# Shaping a nanobody against a Rhizobium aldolase

A tryptophan stands out from one helix of the target, an aldolase from an unclassified Rhizobium, with a tyrosine beside it and a second helix nearby. The binder facing this site is a 116-residue nanobody, with three variable loops (CDR1, CDR2 and CDR3) on a supporting framework.

Target sequence, possibly a single domain of the protein: MKNESGAETSEPFDSSPLNEIRARRNRLAGYWAGQKLNLSGDDLSAYVEDVHRSDFEIAGDADIIAKLIHDLEAKGITVSEEEMRKLLKSFHRQSLLDSHSTD

Starting nanobody: EVQLVESGGGLVQAGGSLRLFCAASGFTISNYAMAWLRQAPGKRREWVALIFIDVSPNYADSVKDRFTISRDNAKNTVSLQMNSLKPEDTAIYFCARIGLRGDILWGQGTQVTVSS

The two are predicted to dock like this:
Amino acid sequence: MKNESGAETSEPFDSSPLNEIRARRNRLAGYWAGQKLNLSGDDLSAYVEDVHRSDFEIAGDADIIAKLIHDLEAKGITVSEEEMRKLLKSFHRQSLLDSHSTD
Amino acid sequence: EVQLVESGGGLVQAGGSLRLFCAASGFTISNYAMAWLRQAPGKRREWVALIFIDVSPNYADSVKDRFTISRDNAKNTVSLQMNSLKPEDTAIYFCARIGLRGDILWGQGTQVTVSS
Repeated sequence: MKNESGAETSEPFDSSPLNEIRARRNRLAGYWAGQKLNLSGDDLSAYVEDVHRSDFEIAGDADIIAKLIHDLEAKGITVSEEEMRKLLKSFHRQSLLDSHSTD
Repeated sequence: EVQLVESGGGLVQAGGSLRLFCAASGFTISNYAMAWLRQAPGKRREWVALIFIDVSPNYADSVKDRFTISRDNAKNTVSLQMNSLKPEDTAIYFCARIGLRGDILWGQGTQVTVSS
């Protein structure tokens, strides 16, 4: 399986620092939601990537927010759009901090 | 070297309490999401608790209101306070770091055994 999709755009696909930070944010959100869904092991890993893949827009978050709310609601967990945007903002801040850390 | 070392496990009677500790070396925990997982005999490893930087911690439904995850950045440790323990909580408990690309680092684990 390819690590990238949509390689045939008018500019190089998805190597910018902002896309890396956004991908980390999306993965953090995926771990957060996946644990609330009681996913573990490979199921959790697959979900985390599915959440990131739901993010089609560089500037907008509507698709990932809709997915997260829908998935959680299917398990009886209600998170408003306002709460979800607040969570994504917090995960974005964490992703920025992670990008300055070295192992 | 980068590693996580769990401690504080042991034998406890149902209804009792234990506190687990996870010491990180080779990196600082302050910028990472950290977690506890557990694995009971014959079962898959399951997520128990997640702690983020600016978001409230998550807990598995089975441990909600009984377990508390916390971090001590000055000591570079994560802990798990486990109250009202049940035999079903018997497992090897692992501390984990969620890496920048979603990779998981975890240690050897610490055994918790809850007798009825």

Every structure and outcome here is computed from models of the complex, not measured. Residues are numbered sequentially along each chain, without an antibody numbering scheme. Each mutant is made from, and compared with, the current lead, which at first is the starting nanobody.

## 1. Leu50→Ile + Asn58→Thr

Both positions are in the binder's CDR2. Leu50 rests against the target's Gln35, while Asn58 lies over the target's Trp32, Gln35 and Lys36, hydrogen bonding to the tryptophan and the lysine. With these substitutions, the predicted association seems to improve greatly, and the mutant becomes the current lead.

Ile50 now also reaches the target's Tyr31, and Thr58 keeps the packing without the hydrogen bonds. New hydrogen bonds link the framework's Arg45 and Trp47 to the target's Gly41, and its Asp61 to the target's Asn38. The two β-branched side chains may seat the binder better, though neither can be credited alone.

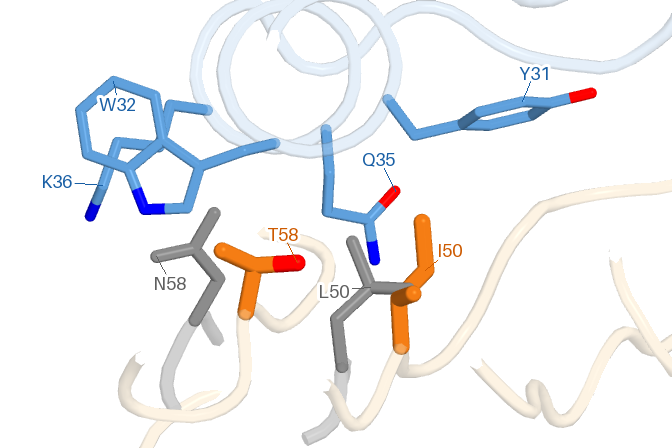
Leu50→Ile + Asn58→Thr beside the target's Tyr31, Trp32, Gln35 and Lys36, with old side chains in gray, new ones in orange and target residues in blue. Dashes in these pictures mark polar contacts in a single prediction; the discussion ignores those that don't recur across predictions.

## 2. Ser56→Tyr

Ser56, in CDR2, only grazes the target's Trp32. There is reason to expect that tyrosine here makes binding much weaker, so serine stays.

The mutant yields no reliable model of the complex. A bulky ring might disturb the loop, but the contacts do not establish a cause.

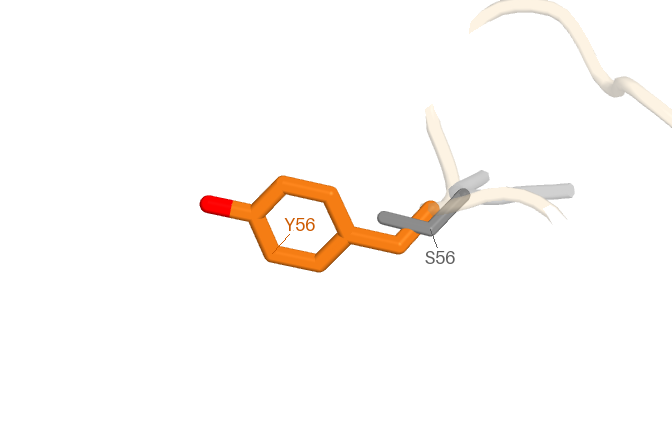
Ser56→Tyr, with no target residue close enough to be drawn.

## 3. Asp54→Leu

Asp54, in CDR2, forms a salt bridge with the target's Arg93. Putting leucine here should make predicted binding no different, and the lead is unchanged.

Leucine lies against the target's Arg93 and Gln94. Both have nonpolar stretches below their polar tips, so packing plausibly compensates for the lost charge pair.

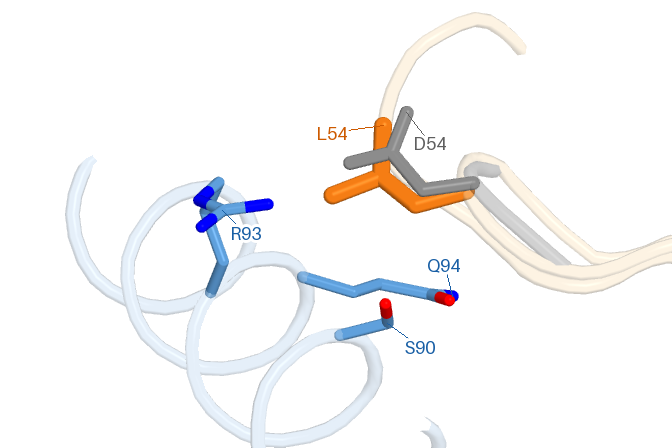
Asp54→Leu near the target's Ser90, Arg93 and Gln94.

## 4. Ile50→Val

The binder's Ile50 nestles against the target's Tyr31 and Gln35. With valine, the predicted association seems to deteriorate sharply, and isoleucine is kept.

No trustworthy pose emerges. Valine has the same branching but one carbon fewer, which suggests that the position needs isoleucine's reach.

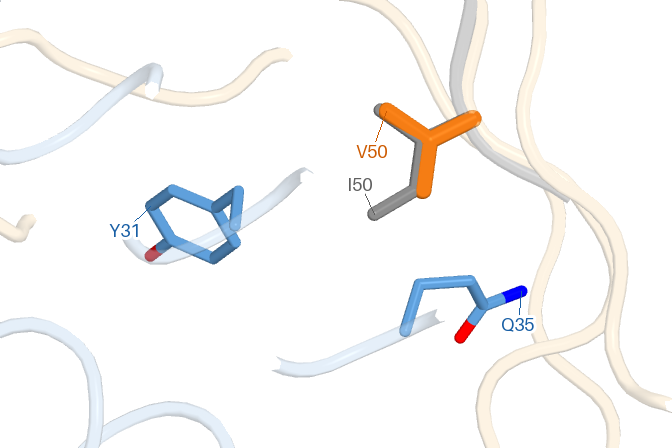
Ile50→Val laid onto the earlier design's pose, beside the target's Tyr31 and Gln35.

## 5. Thr58→Phe

The binder's Thr58 sits against the target's Trp32, Gln35 and Lys36. There is reason to expect that phenylalanine makes binding far weaker, so it is discarded.

This mutant cannot be placed on the target with confidence. A spot so close to the helix probably has too little room for an aromatic ring.

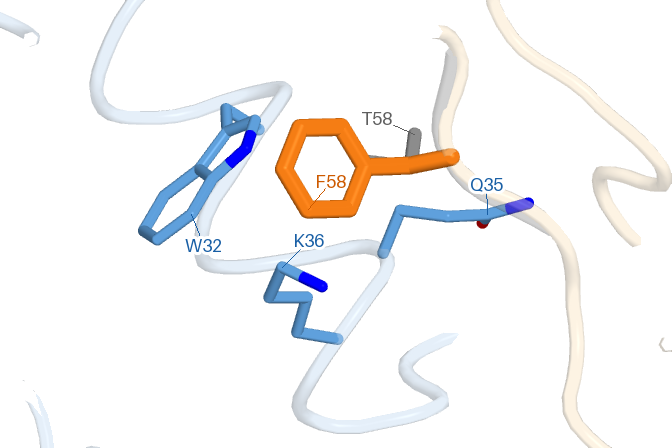
Thr58→Phe laid onto the earlier design's pose, beside the target's Trp32, Gln35 and Lys36.

## 6. Ile53→Phe + Arg101→Phe

Ile53, in CDR2, touches the target's Gln94 and hydrogen bonds to it through the backbone. Arg101, in CDR3, pairs with the target's Glu20. Adding both phenylalanines to the binder should make predicted binding much weaker, and neither is retained.

The binding pose becomes uncertain. Crowding at position 53, loss of the salt bridge at 101, or both could be responsible.

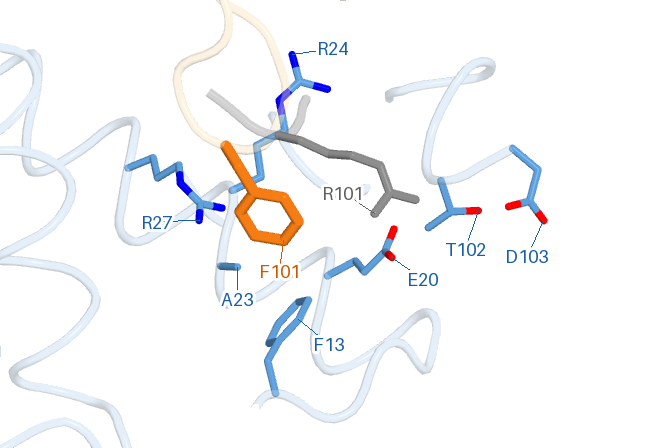
Arg101→Phe laid onto the earlier design's pose, among target residues including Glu20, Arg24, Arg27 and Asp103.

## 7. Tyr32→Trp

In the current lead, CDR1's Tyr32 only brushes the target's Arg24, Gln94 and Asp98. With tryptophan, the predicted association seems to hold, and tyrosine stays.

The new ring skims the target's Gln94, Asp98 and Ser101 just as lightly. Extra aromatic surface apparently gains little among these polar neighbors.

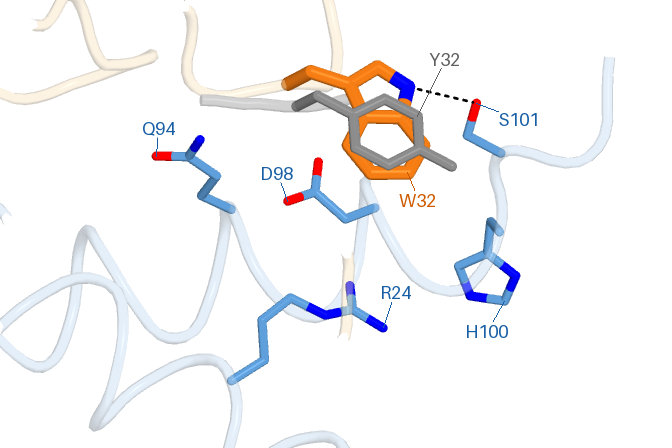
The binder's Tyr32→Trp near the target's Arg24, Gln94, Asp98, His100 and Ser101.

## 8. Ile53→Val + Gly99→Asn

The binder's Ile53 meets the target's Gln94 through both side chain and backbone, whereas Gly99, in CDR3, has no lasting contact with the target. There is reason to expect that this pair makes binding stronger, and the mutant becomes the current lead.

Val53 keeps the same contacts, and Asn99 also stays clear of the target. The contacts do not explain the gain, and it cannot be assigned to either substitution.

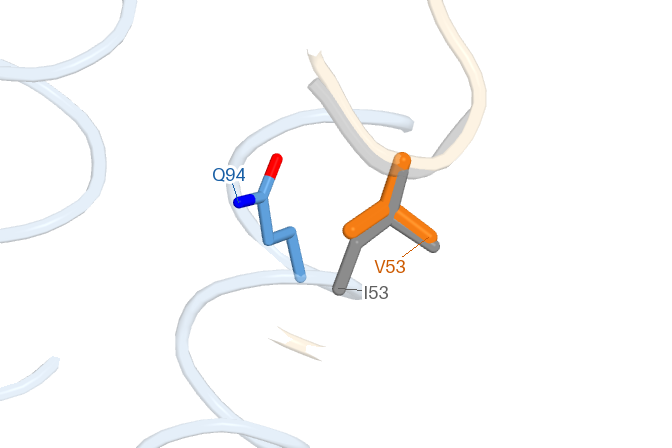
Ile53→Val beside the target's Gln94.

## 9. Gly102→Asn

Gly102, in CDR3, hydrogen bonds through its backbone to the target's Tyr31. Adding an asparagine side chain should leave predicted binding about the same, so glycine remains.

Asn102 bonds to the target's Glu49 instead. Trading one hydrogen bond for another plausibly brings no net benefit.

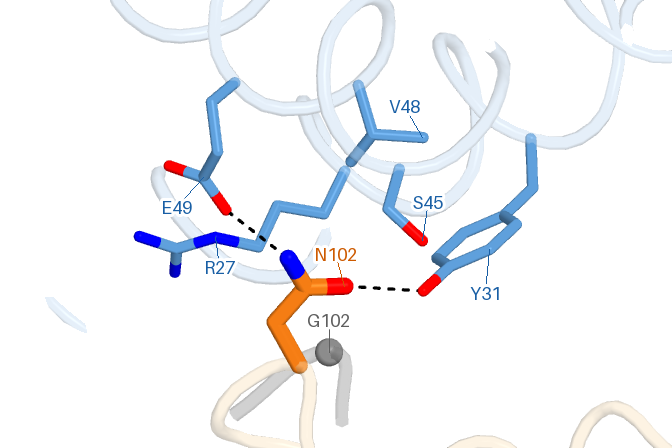
Gly102→Asn near the target's Arg27, Tyr31, Ser45, Val48 and Glu49.

## 10. Tyr59→Lys

Tyr59, at the end of CDR2, has only glancing contact with the target's Gln35. With lysine, the predicted association seems to hold, and the lead stays as it is.

Lysine is equally peripheral, which probably explains the tolerance. A backbone hydrogen bond from the binder's Val48 to the target's Gln35 disappears without evident cost.

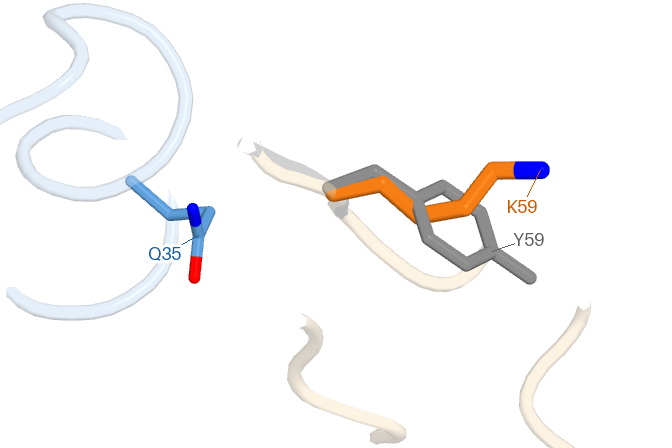
Tyr59→Lys beside the target's Gln35.

## 11. Asn31→Gly

Asn31, in CDR1, leans on the target's Leu97 and makes a backbone hydrogen bond to the target's Gln94. There is reason to expect that glycine makes binding neither stronger nor weaker, and it is not adopted.

The backbone bond survives while the leucine contact goes, suggesting that the asparagine side chain contributes little.

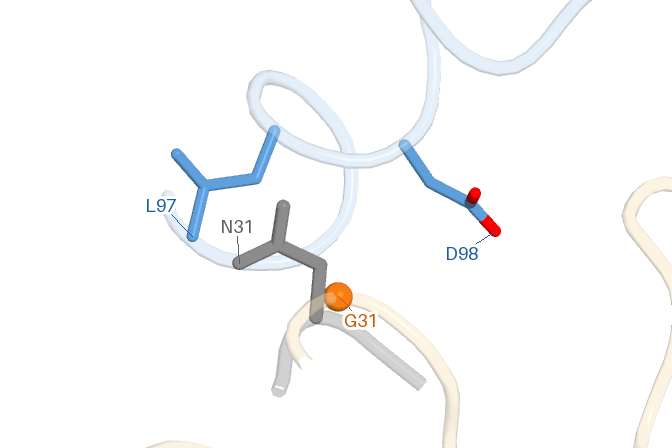
The binder's Asn31→Gly near the target's Leu97 and Asp98.

## 12. Ile50→Leu + Thr58→Asn

The binder's Ile50 touches the target's Tyr31 and Gln35, and its Thr58 touches the target's Trp32, Gln35 and Lys36. Restoring both starting residues should make predicted binding much weaker, so the lead keeps isoleucine and threonine.

Leu50 meets the same partners, Asn58 regains hydrogen bonds to the target's Trp32 and Lys36, and the binder's Leu100 picks up the target's Tyr31. However, the framework's Arg44, Arg45 and Trp47 lose bonds to the target's Asp43, Gly41 and Gln35, respectively. As in the first mutant, this pair seems to influence how well the neighboring framework settles.

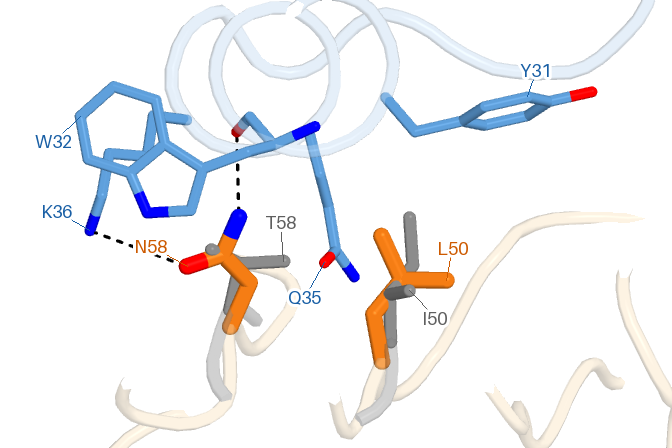
Ile50→Leu + Thr58→Asn beside the target's Tyr31, Trp32, Gln35 and Lys36.

## 13. Asn31→Thr

The binder's Asn31 contacts the target's Leu97 and, through its backbone, the target's Gln94. With threonine, the predicted association seems to hold, and asparagine stays.

Thr31 keeps both contacts and adds a hydrogen bond to the target's Asp98. Such a bond may be worth little where it competes with water. As with glycine, the side chain seems to matter little.

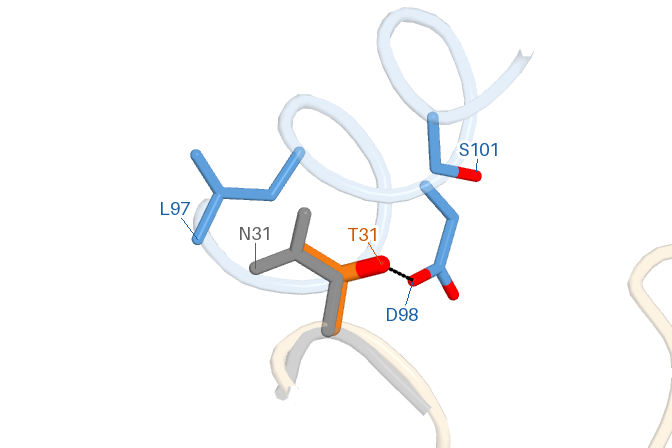
The binder's Asn31→Thr near the target's Leu97, Asp98 and Ser101.

## 14. Tyr32→Arg + Thr58→Asn

The binder's Tyr32 lightly touches the target's Gln94 and Asp98, while its Thr58 rests on the target's Trp32, Gln35 and Lys36. There is reason to expect that this combination makes binding neither stronger nor weaker, and the lead is unchanged.

Arg32 forms salt bridges with the target's Asp98 and Asp103, and the binder's Leu100 loses touch with that Asp98. Asn58 keeps the packing and hydrogen bonds to the target's Trp32 and Lys36. Both substitutions could be neutral, or their effects could cancel.

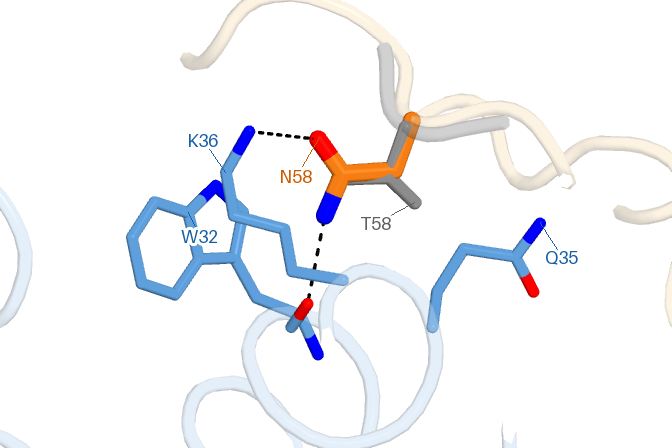
Thr58→Asn beside the target's Trp32, Gln35 and Lys36.

## 15. Tyr32→Arg

Here only the binder's Tyr32 changes, from its loose position beside the target's Gln94 and Asp98. Adding arginine alone should make predicted binding tighter, and this mutant becomes the current lead.

Arg32 lies along the target's Asp98 and forms salt bridges with it and with Asp103. The binder's Arg97 also pairs with that Asp103, although its Leu100 again leaves Asp98. A positive charge appears to suit this acidic patch. The comparison with the previous mutant implies that Asn58 offsets the gain there, despite its hydrogen bonds.

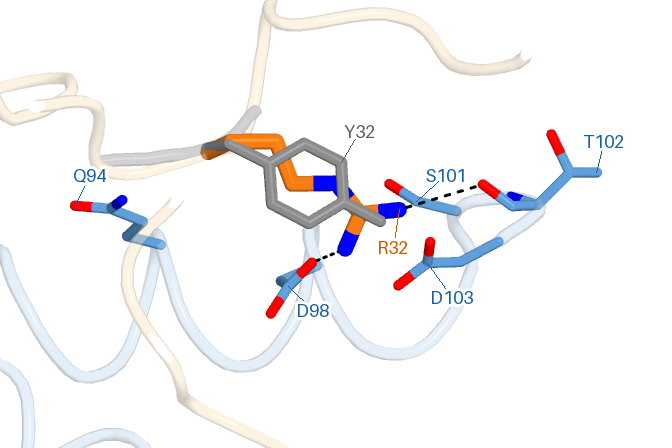
Tyr32→Arg near the target's Gln94, Asp98, Ser101, Thr102 and Asp103.

## 16. Arg32→Lys

The binder's Arg32 spans the target's Asp98 and Asp103. With lysine, the predicted association seems to hold, and arginine is kept.

Lys32 retains the salt bridge to the target's Asp98 and trades Asp103 for a hydrogen bond to the target's Ser101. The shared feature, a positive charge reaching Asp98, is probably what counts.

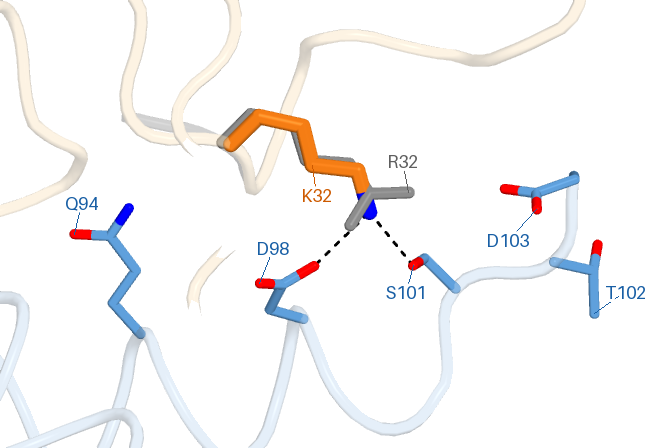
Arg32→Lys near the target's Gln94, Asp98, Ser101, Thr102 and Asp103.

## 17. Ile50→Thr

The binder's Ile50 offers a nonpolar surface to the target's Tyr31 and Gln35. There is reason to expect that threonine makes binding far weaker, so isoleucine stays.

Thr50 and the binder's Thr58 now hydrogen bond to the target's Gln35, but position 50 no longer reaches Tyr31. The binder's Asn31, Arg45 and Trp47 also lose backbone hydrogen bonds. Threonine is as short as valine, and polar bonds apparently cannot replace the missing packing.

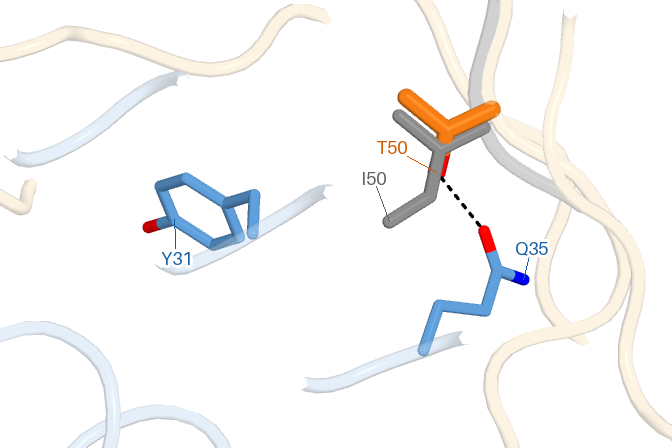
Ile50→Thr beside the target's Tyr31 and Gln35.

## 18. Phe52→Met

Phe52, in CDR2, sits among the target's Leu28, Tyr31, Trp32 and Phe91, where the two helices meet. Putting methionine here should make predicted binding much weaker, and phenylalanine is retained.

Met52 touches the same residues, although the binder's Asn31 loses its backbone bond to the target's Gln94. A flat, rigid ring probably fits this aromatic cluster better than a flexible chain, a difference that the list of partners does not reveal.

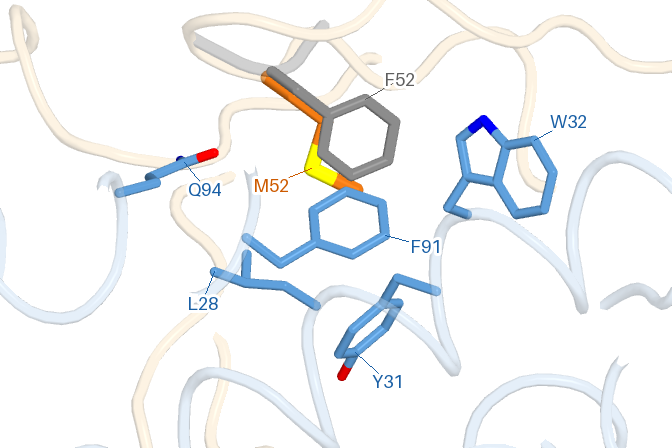
Phe52→Met among the target's Leu28, Tyr31, Trp32, Phe91 and Gln94.

## The resulting design

The best design overall is mutant 15, carrying Tyr32→Arg + Leu50→Ile + Ile53→Val + Asn58→Thr + Gly99→Asn. Its interface is modelled with confidence, and it is predicted to bind much better than the starting nanobody.

Final sequence: EVQLVESGGGLVQAGGSLRLFCAASGFTISNRAMAWLRQAPGKRREWVAIIFVDVSPTYADSVKDRFTISRDNAKNTVSLQMNSLKPEDTAIYFCARINLRGDILWGQGTQVTVSS

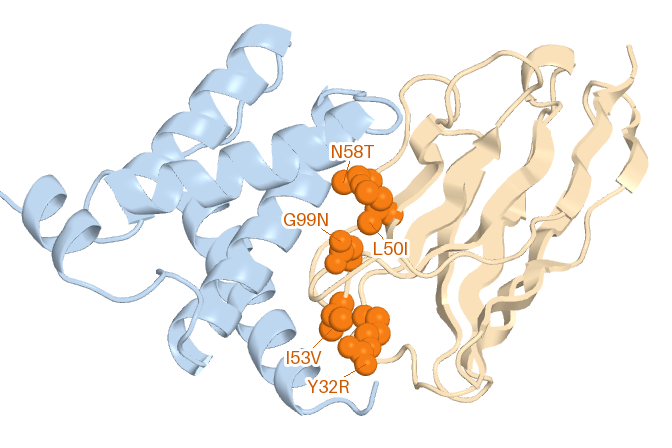
The whole final complex, with the target in pale blue, the binder in pale orange and the side chains that differ from the start as orange spheres.

## What this target wants from a binder

The predictions favor a closely fitted CDR2 over the helix bearing the target's Tyr31, Trp32 and Gln35. In the binder, that means an aromatic ring at 52, the nonpolar reach of isoleucine at 50 and a compact threonine at 58. This arrangement accompanies framework bonds to the target's loop from Asn38 to Gly41.

Toward the other helix, they favor a positive side chain at binder position 32, arginine or lysine, facing the target's Asp98. Val53 and Asn99 are favored as a pair, for reasons unresolved. Binder positions 31, 54, 59 and 102 tolerate the replacements tried, without gain.

The predictions argue against shortening the binder's residue 50, putting methionine at 52, or placing large rings at 56, at 58, or at 53 and 101 together. Above all, they disfavor giving up a snug fit at 50 or 58 for extra hydrogen bonds.